The target was an HSF-type DNA-binding domain-containing protein from Neognathae.

Target sequence: MREVPALPRGPAAPAAPSPVPGFLAKLWALLEDPDSDDVICWSRNGENFCILDEQRFAKELLPKYFKHNNISSFIRQLNMYGFRKVIALENGIITAEKSSVIEFQHPFFKQGKAHLLENIKRKV

Starting nanobody, numbered sequentially along the chain: QVQLQESGGGLVQPGGSLRLSCAASGRTSSNYTASWFRQAPGKEREFVAVASWSGYITFYADSVQGRFTVSRDDAKNTVYLQMNSLKPEDTAVYYCAIRQYSGGGGSYHYWGQGTQVTVSS

Backbone model:
């Protein structure tokens, strides 16, 4: 009764519901929607995501994906899942530049790496 | 360069089923996200479904949850949308889109030309 697999096997078929919480799946879908890129998008290196236009995001995209238009509620959910707001830092110096862009980061929320999302846990 | 072509649309009675296909020509990687959108005349394009196979992530609009399923056949470079229990409000032109990721960050979007689905008695 010994088994020595040379390589990990992928799942044969997805038969169970996704283990990813609904909030994260909706956020992923939103970021992958090409119609959203001028309002919310991945950063250039795919490590973070950016809200480029807060008013359009709340008015146009939140209702379509989350059934509300309250950006404060959306940001609260980001915090509950451990996302951090990105503070611009250049050569060790904090940039005081005002920007309308809001940027968030989580170690397991990366463009092209959907397999990491199952590691994102909601804070208790 | 990737080109996408939808097919499988048509006229179907309420309660019927259709399977839409989105065939990709050109080189694709297995690491991509596929999405389906639809647009009825005079309405804005709306999200239907998204799938990323690397993490087995799927998400469906509430209006289609439980009735539509996204799948793929990588050997044929084709993504599918299985539509069951169709309703008159599902009448639209359906578009597929593929986001393919570059190795240096960023991504490319490709859109199909659309296929008409009409659900009517």
């Amino acid at each position: 009764m010994r088994e020595v697999p040379a390589l990990p096997r992928g799942p044969a078929a997805p038969a169970a519901p996704s283990p990813v919480p609904g909030f994260l799946a909706k956020l992923w879908a939103l970021l992958e929607d090409p119609d959203s890129d001028d309002v919310i998008c991945w950063s250039r290196n795919g490590e973070n995501f950016c809200i480029l236009d807060e008013q359009r995001f709340a008015k146009e995209l939140l209702p379509k994906y989350f059934k509300h238009n309250n950006i404060s509620s959306f940001i609260r959910q980001l915090n509950m899942y451990g996302f951090r707001k990105v503070i611009a830092l250049e050569n060790g110096i904090i940039t005081a530049e005002k920007s309308s862009v809001i940027e968030f980061q989580h170690p397991f929320f990366k463009q092209g790496k959907a397999h990491l999302l199952e590691n994102i846990k909601r804070k208790v | 360069q990737v080109q996408l072509q939808e097919s499988g649309g048509g006229l179907v009675q309420p309660g019927g089923s259709l399977r839409l296909s989105c065939a990709a020509s050109g080189r694709t990687s297995s690491n991509y996200t596929a999405s389906w959108f639809r647009q009825a005349p005079g309405k804005e394009r709306e999200f239907v479904a998204v799938a990323s196979w690397s993490g087995y992530i799927t998400f469906y609009a509430d209006s289609v949850q439980g009735r539509f399923t996204v799948s793929r056949d990588d050997a044929k470079n084709t993504v599918y949308l299985q539509m069951n229990s169709l309703k008159p409000e599902d009448t639209a032109v359906y578009y597929c889109a593929i986001r393919q990721y570059s190795g240096g960050g960023g991504s490319y979007h490709y859109w199909g030309q659309g296929t008409q689905v009409t659900v009517s008695s």

Every structure and every effect on binding described here was a computational prediction, not a measurement.

The first candidate carried T33S in CDR1 and I57L in CDR2, which probably left the binder holding the target more tightly in the model. Binder T33 had packed against target E32, whereas the smaller serine hydrogen-bonded to it. At binder position 57, leucine kept isoleucine's contacts with target W28 and A114 but exchanged L117 for V20, staying in largely nonpolar surroundings. Either the new hydrogen bond or the altered fit could have helped. The candidate became the incumbent, the best design so far and the basis for further edits.

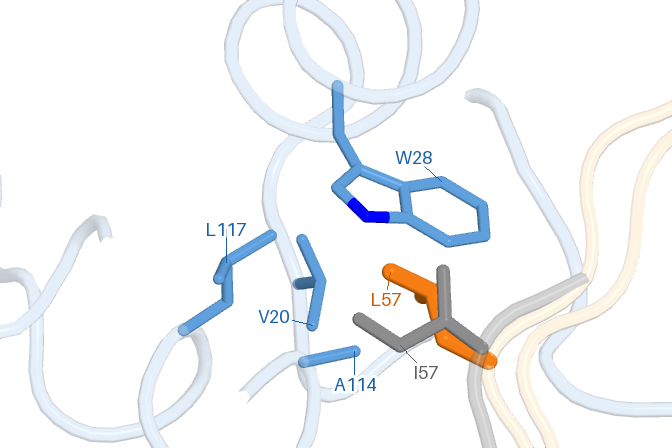
I57L among target V20, W28, A114 and L117, with the old binder overlaid on the new pose, the old side chain in gray, the new one in orange and target residues in blue. Throughout, dashed lines are the polar contacts of just the one model drawn; the text goes by what most predictions agree on, which may be fewer bonds.

With Y32L in CDR1, S54T and Y56F in CDR2, and Y101F in CDR3, predicted affinity improved greatly over the incumbent. The pose shifted. Binder Y56 had only grazed target A6 and L7, but F56 packed against A114, H115 and E118, plausibly because a ring without a hydroxyl was easier to bury. Binder F101 gave up tyrosine's hydrogen bond to target E32 and its packing on Q111 and G112, resting on N45 instead. Neither L32 nor T54 of the binder made a steady contact, while its S33 gained packing on target E32. No single edit could be credited, and all four were carried forward.

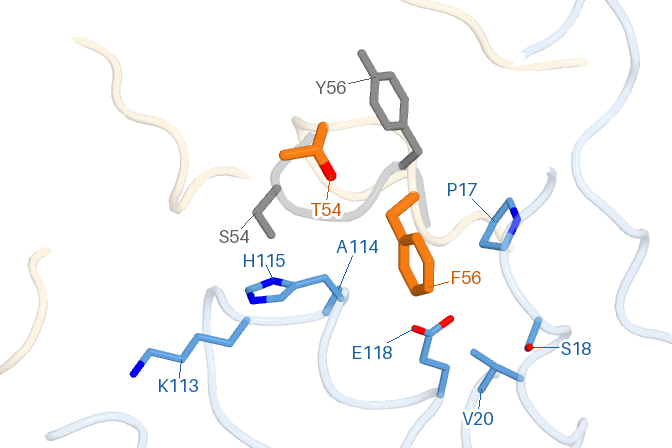
Y56F and S54T near target V20, K113, A114, H115 and E118.

It seemed from the prediction that V50L, F56L, L57R and F101S, placed together in the incumbent, were strongly unfavorable to binding. No reliable pose emerged, so only the old contacts offered clues. Binder V50 and L57 had both packed against target W28, where a larger leucine might have crowded the fit and arginine would have brought charge into a nonpolar patch. The other edits removed the rings lying against target A114, H115 and E118 and against N45. The incumbent stayed.

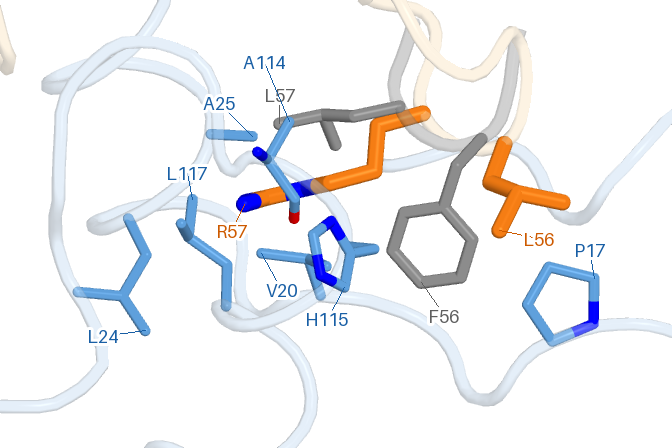
L57R and F56L near target V20, A114, H115 and L117, with the candidate overlaid on the incumbent's pose.

In the presence of the CDR3 edits R99I and G104S, modelled binding appeared greatly diminished. The binder could not be placed with confidence. Its R99 had formed a salt bridge with target D37, packed on E32 and hydrogen-bonded to that residue's backbone. Isoleucine offered neither charge nor a side-chain donor to this acidic patch, a likely cost. Binder G104 had only brushed target R44, though serine could have restricted the loop. Both edits were dropped.

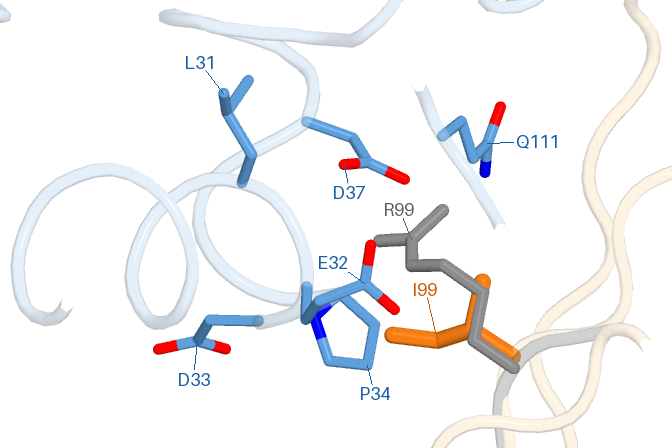
R99I near target E32, D33, P34 and D37, with the candidate overlaid on the incumbent's pose.

According to the prediction, the CDR2 edits F56L and F59W made the binder much worse at holding the target. There was no dependable pose. Binder F59 had lain against A25, K26 and A29 on a target helix, where tryptophan's larger ring may not have fitted. Leucine at binder position 56 again removed the aromatic face that had met target A114, H115 and E118. Neither edit was kept.

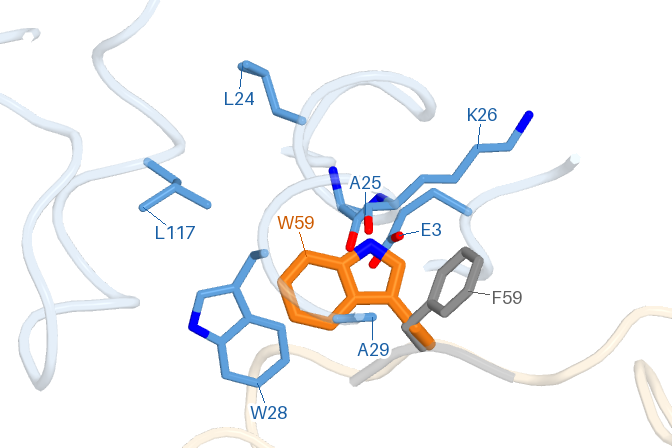
F59W near target A25, K26, W28 and A29, with the candidate overlaid on the incumbent's pose.

When G105L and S107N were introduced into CDR3, binding was predicted to weaken sharply. The pose shifted, yet the contacts did not explain the loss. Binder L105 skimmed target R44 as glycine had, N107 kept serine's hydrogen bond to target Q111 and added packing there, and binder S33 gained contact with target W28. Strain in the glycine-rich loop was one possibility. The incumbent was retained.

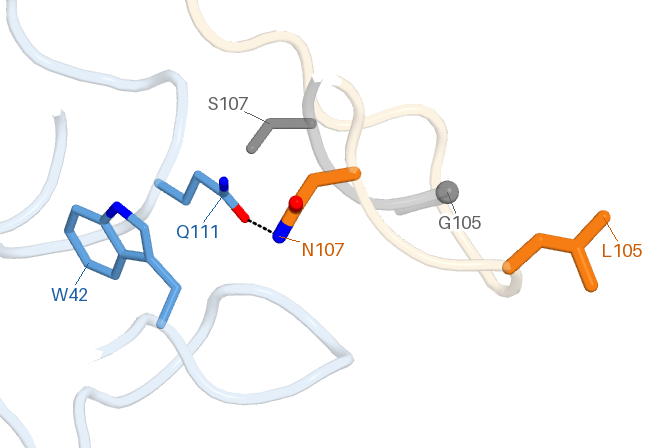
S107N and G105L with target W42 and Q111.

The CDR2 pair S52V and L57I probably left the binder holding the target far less tightly, as modelled. No trustworthy pose was found. Both binder S52 and L57 had packed against target W28, with L57 also reaching V20 and A114. Valine and isoleucine branch close to the backbone and may have fitted poorly around that ring, although isoleucine had been accommodated in the starting design. The pair was discarded.

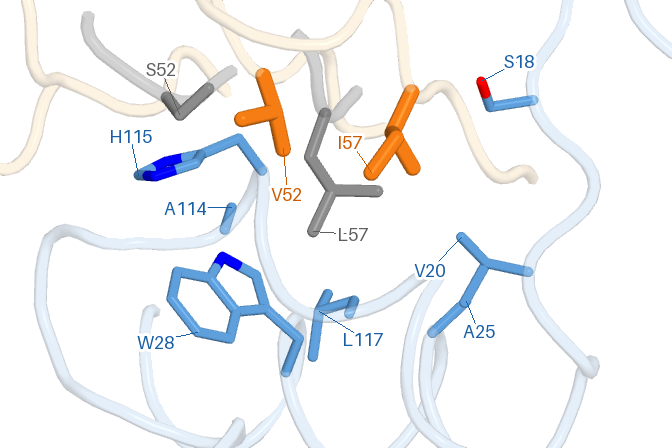
L57I and S52V near target V20, A25, W28 and A114.

For F59L in CDR2 with R99L, F101I and G106D in CDR3, predicted affinity fell far below the incumbent's. The binding arrangement was uncertain. The edits removed the ring on target A25, K26 and A29, the charge paired with D37, and the ring on N45. Binder G106 had also made a backbone-to-backbone hydrogen bond with target R44, whose geometry aspartate might have disturbed. The blame could not be divided, and none was carried forward.

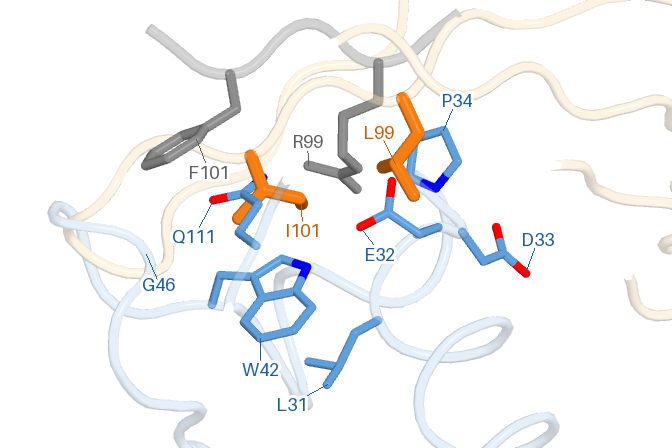
R99L and F101I near target E32, P34, W42 and Q111, with the candidate overlaid on the incumbent's pose.

It seemed that S33K in CDR1 and G104L in CDR3 were together very unfavorable to predicted binding. The model settled on no credible pose. Binder S33 had both packed against and hydrogen-bonded to target E32. Lysine could in principle pair with glutamate, but may have been too long for such a close approach. Leucine also added bulk to the binder's flexible loop beside target R44. The incumbent stood.

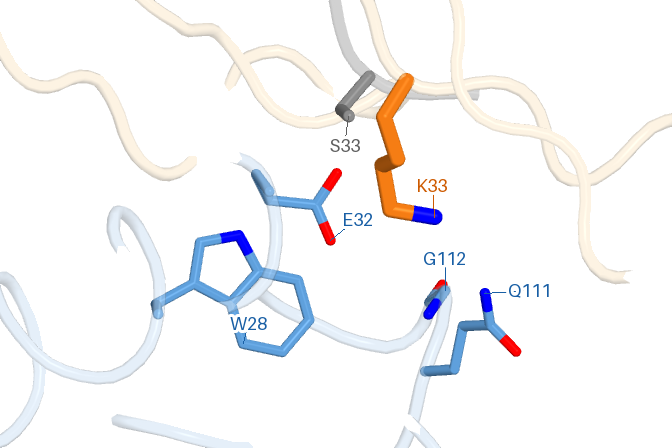
S33K near target W28, E32, Q111 and G112.

With L57I and G104S present, computed binding appeared much reduced. The pose was again unreliable. Isoleucine changed the shape, though not the chemistry, of the side chain facing target V20, W28 and A114, and serine replaced a glycine that had scarcely met target R44. Each edit had already appeared in a weaker candidate, but never alone, so either could have been responsible. Both were set aside.

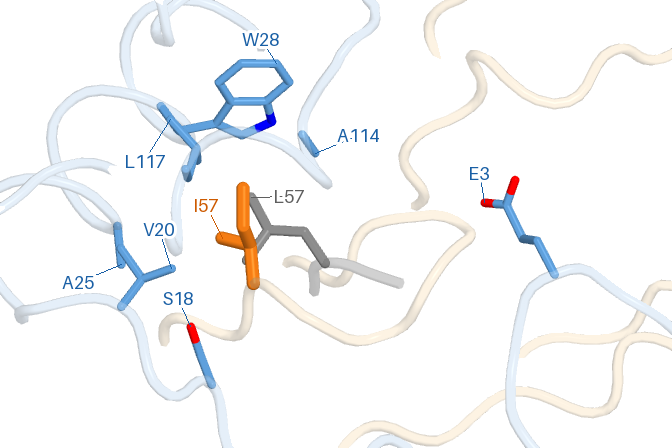
L57I near target V20, W28, A114 and L117.

According to the prediction, S33H and F101T left the binder far worse at holding the target. No pose was convincing. Histidine can form hydrogen bonds, but its ring may have been too bulky for serine's place beside target E32. Threonine offered much less surface than the phenylalanine that had rested on target N45. The edits were not adopted.

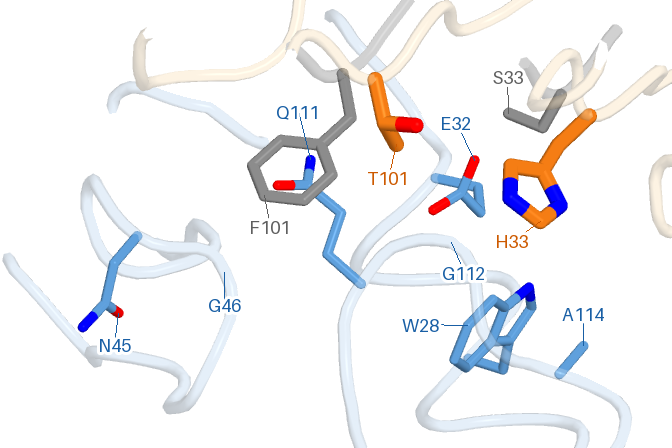
S33H and F101T near target W28, E32, N45 and Q111.

Introducing L57I and F101Y, both reversions to starting residues, was predicted to weaken binding greatly. The binder had no well-supported placement. Its Y101 had once hydrogen-bonded to target E32, but the incumbent's F101 lay against N45, where a hydroxyl might have lacked a partner. The fit at target V20, W28 and A114 could also have come to depend on leucine. The incumbent was unchanged.

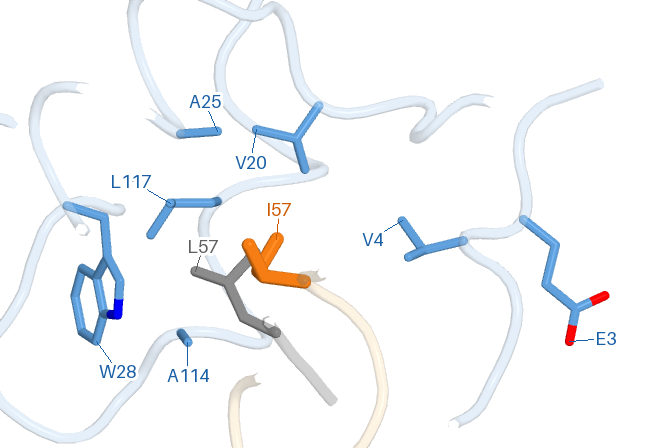
L57I near target V20, A25, W28 and A114.

Probably, the neighboring reversions F56Y and L57I left the binder gripping the target much less tightly in the model. No firm pose was obtained. Tyrosine kept the ring that had packed against target A114, H115 and E118, but added a polar group that may have been awkward to bury. Since L57I came with it, the hydroxyl's effect remained unknown. Neither reversion was kept.

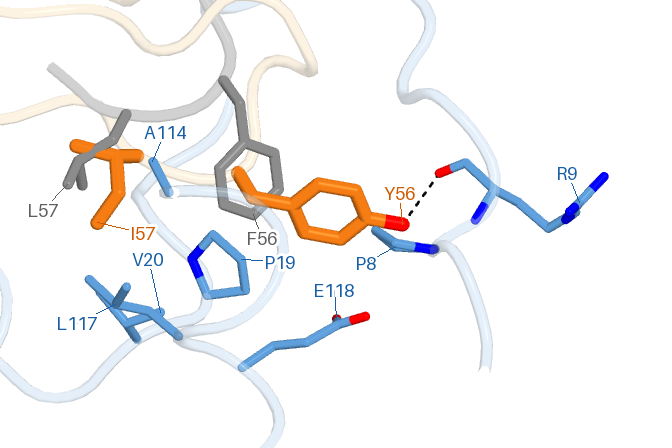
F56Y and L57I near target V20, A114, L117 and E118.

With F56V and L57I, predicted affinity was heavily diminished versus the incumbent. The pose was left in doubt. Valine was nonpolar but perhaps too short to cover target A114, H115 and E118 as phenylalanine had. The recurrence of L57I in weaker candidates cast suspicion on it without isolating its effect. This pair was also dropped.

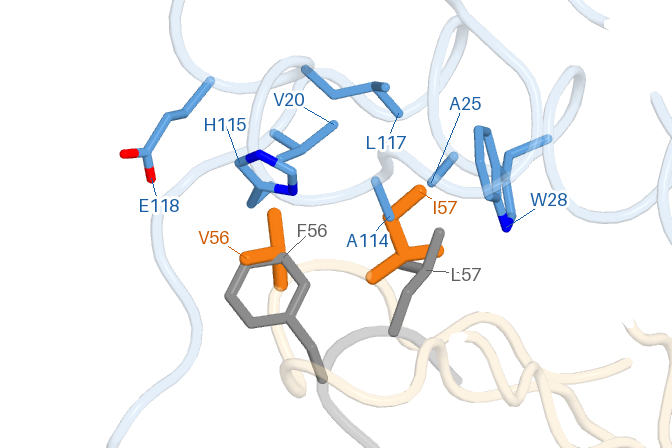
L57I and F56V near target V20, W28, A114 and H115.

It seemed from the model that S33I and F56R, placed in the incumbent, were highly unfavorable to binding. No reliable complex was produced. Isoleucine lacked the hydroxyl that had bonded to target E32. Arginine at binder position 56 might have paired with target E118, but it replaced a compact nonpolar ring with a flexible, charged chain beside A114 and H115. The incumbent remained.

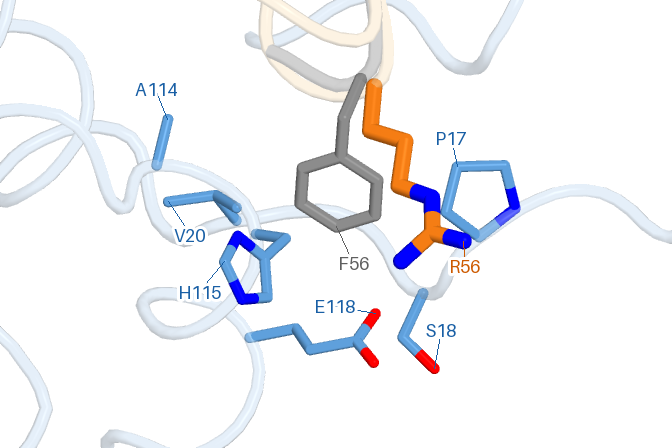
F56R near target A114, H115 and E118, with the candidate overlaid on the incumbent's pose.

In the presence of G55S in CDR2 and H109A in CDR3, predicted binding appeared greatly enhanced. The pose shifted. Binder G55 had made no steady contact, whereas S55 packed against target A114 and H115, taking over contacts that binder F56 lost. Binder T54 now packed on target G112 and hydrogen-bonded to its backbone. Binder A109 still packed on target P34, so histidine's ring was not needed for that contact. A closer seating of CDR2 may have explained the gain, although the edits were not separated. This candidate became the incumbent.

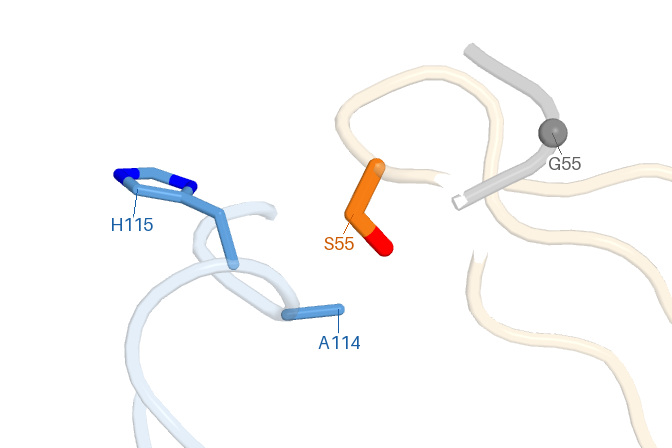
G55S beside target A114 and H115, with the old binder overlaid on the new pose.

According to the prediction, S52D and L57I in CDR2 with G104T and S107K in CDR3 made the binder much worse at holding the target. No pose could be trusted. Aspartate put a charge where binder S52 had packed on target W28, near the altered position 57. Binder G104 by then made a backbone hydrogen bond to target R44, which threonine might have distorted, and lysine was a long substitute for the serine bonded to target Q111. None was kept.

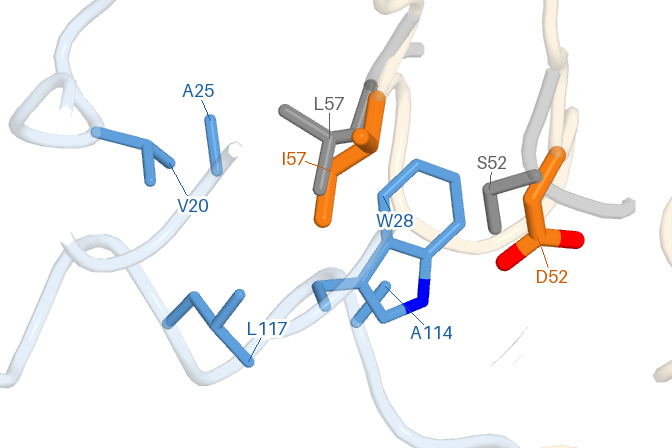
L57I and S52D near target V20, A25, W28 and A114, with the candidate overlaid on the incumbent's pose.

The best design overall carried Y32L, T33S, S54T, G55S, Y56F, I57L, Y101F and H109A. It had a confidently modelled interface and was predicted to bind far better than the starting nanobody.

Final sequence: QVQLQESGGGLVQPGGSLRLSCAASGRTSSNLSASWFRQAPGKEREFVAVASWTSFLTFYADSVQGRFTVSRDDAKNTVYLQMNSLKPEDTAVYYCAIRQFSGGGGSYAYWGQGTQVTVSS

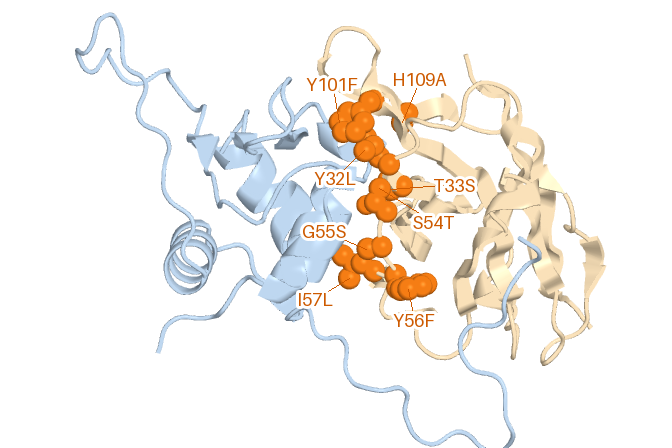
The whole final complex, with the target in pale blue, the binder in pale orange and side chains differing from the start as orange spheres.

The predictions favored a close, largely nonpolar fit over target V20, A25, W28 and A29, supplied by binder V50, S52, L57 and F59. Small polar residues suited binder positions 54 and 55, against target G112, A114 and H115. At the acidic patch, the favored binder residues were S33, hydrogen-bonded to target E32, and R99, salt-bridged to E32 and D37. Binder L32, F101 and S107 met target Q111, while glycines at binder positions 104 and 106 bonded through their backbones to target R44. Binder F37, A109 and W111 covered target P34, and the unedited framework residues E44, R45 and D62 paired with target K64, D35 and K67, respectively.

Because edits always came in groups, the warnings were tentative. The predictions argued against bulk at binder position 33, charge or extra branching near target W28, losing binder R99, replacing binder F59 or F101, and adding side chains to the CDR3 glycines. They also favored keeping leucine rather than isoleucine at binder position 57, and phenylalanine at 56, although that ring was no longer a main contact in the final pose.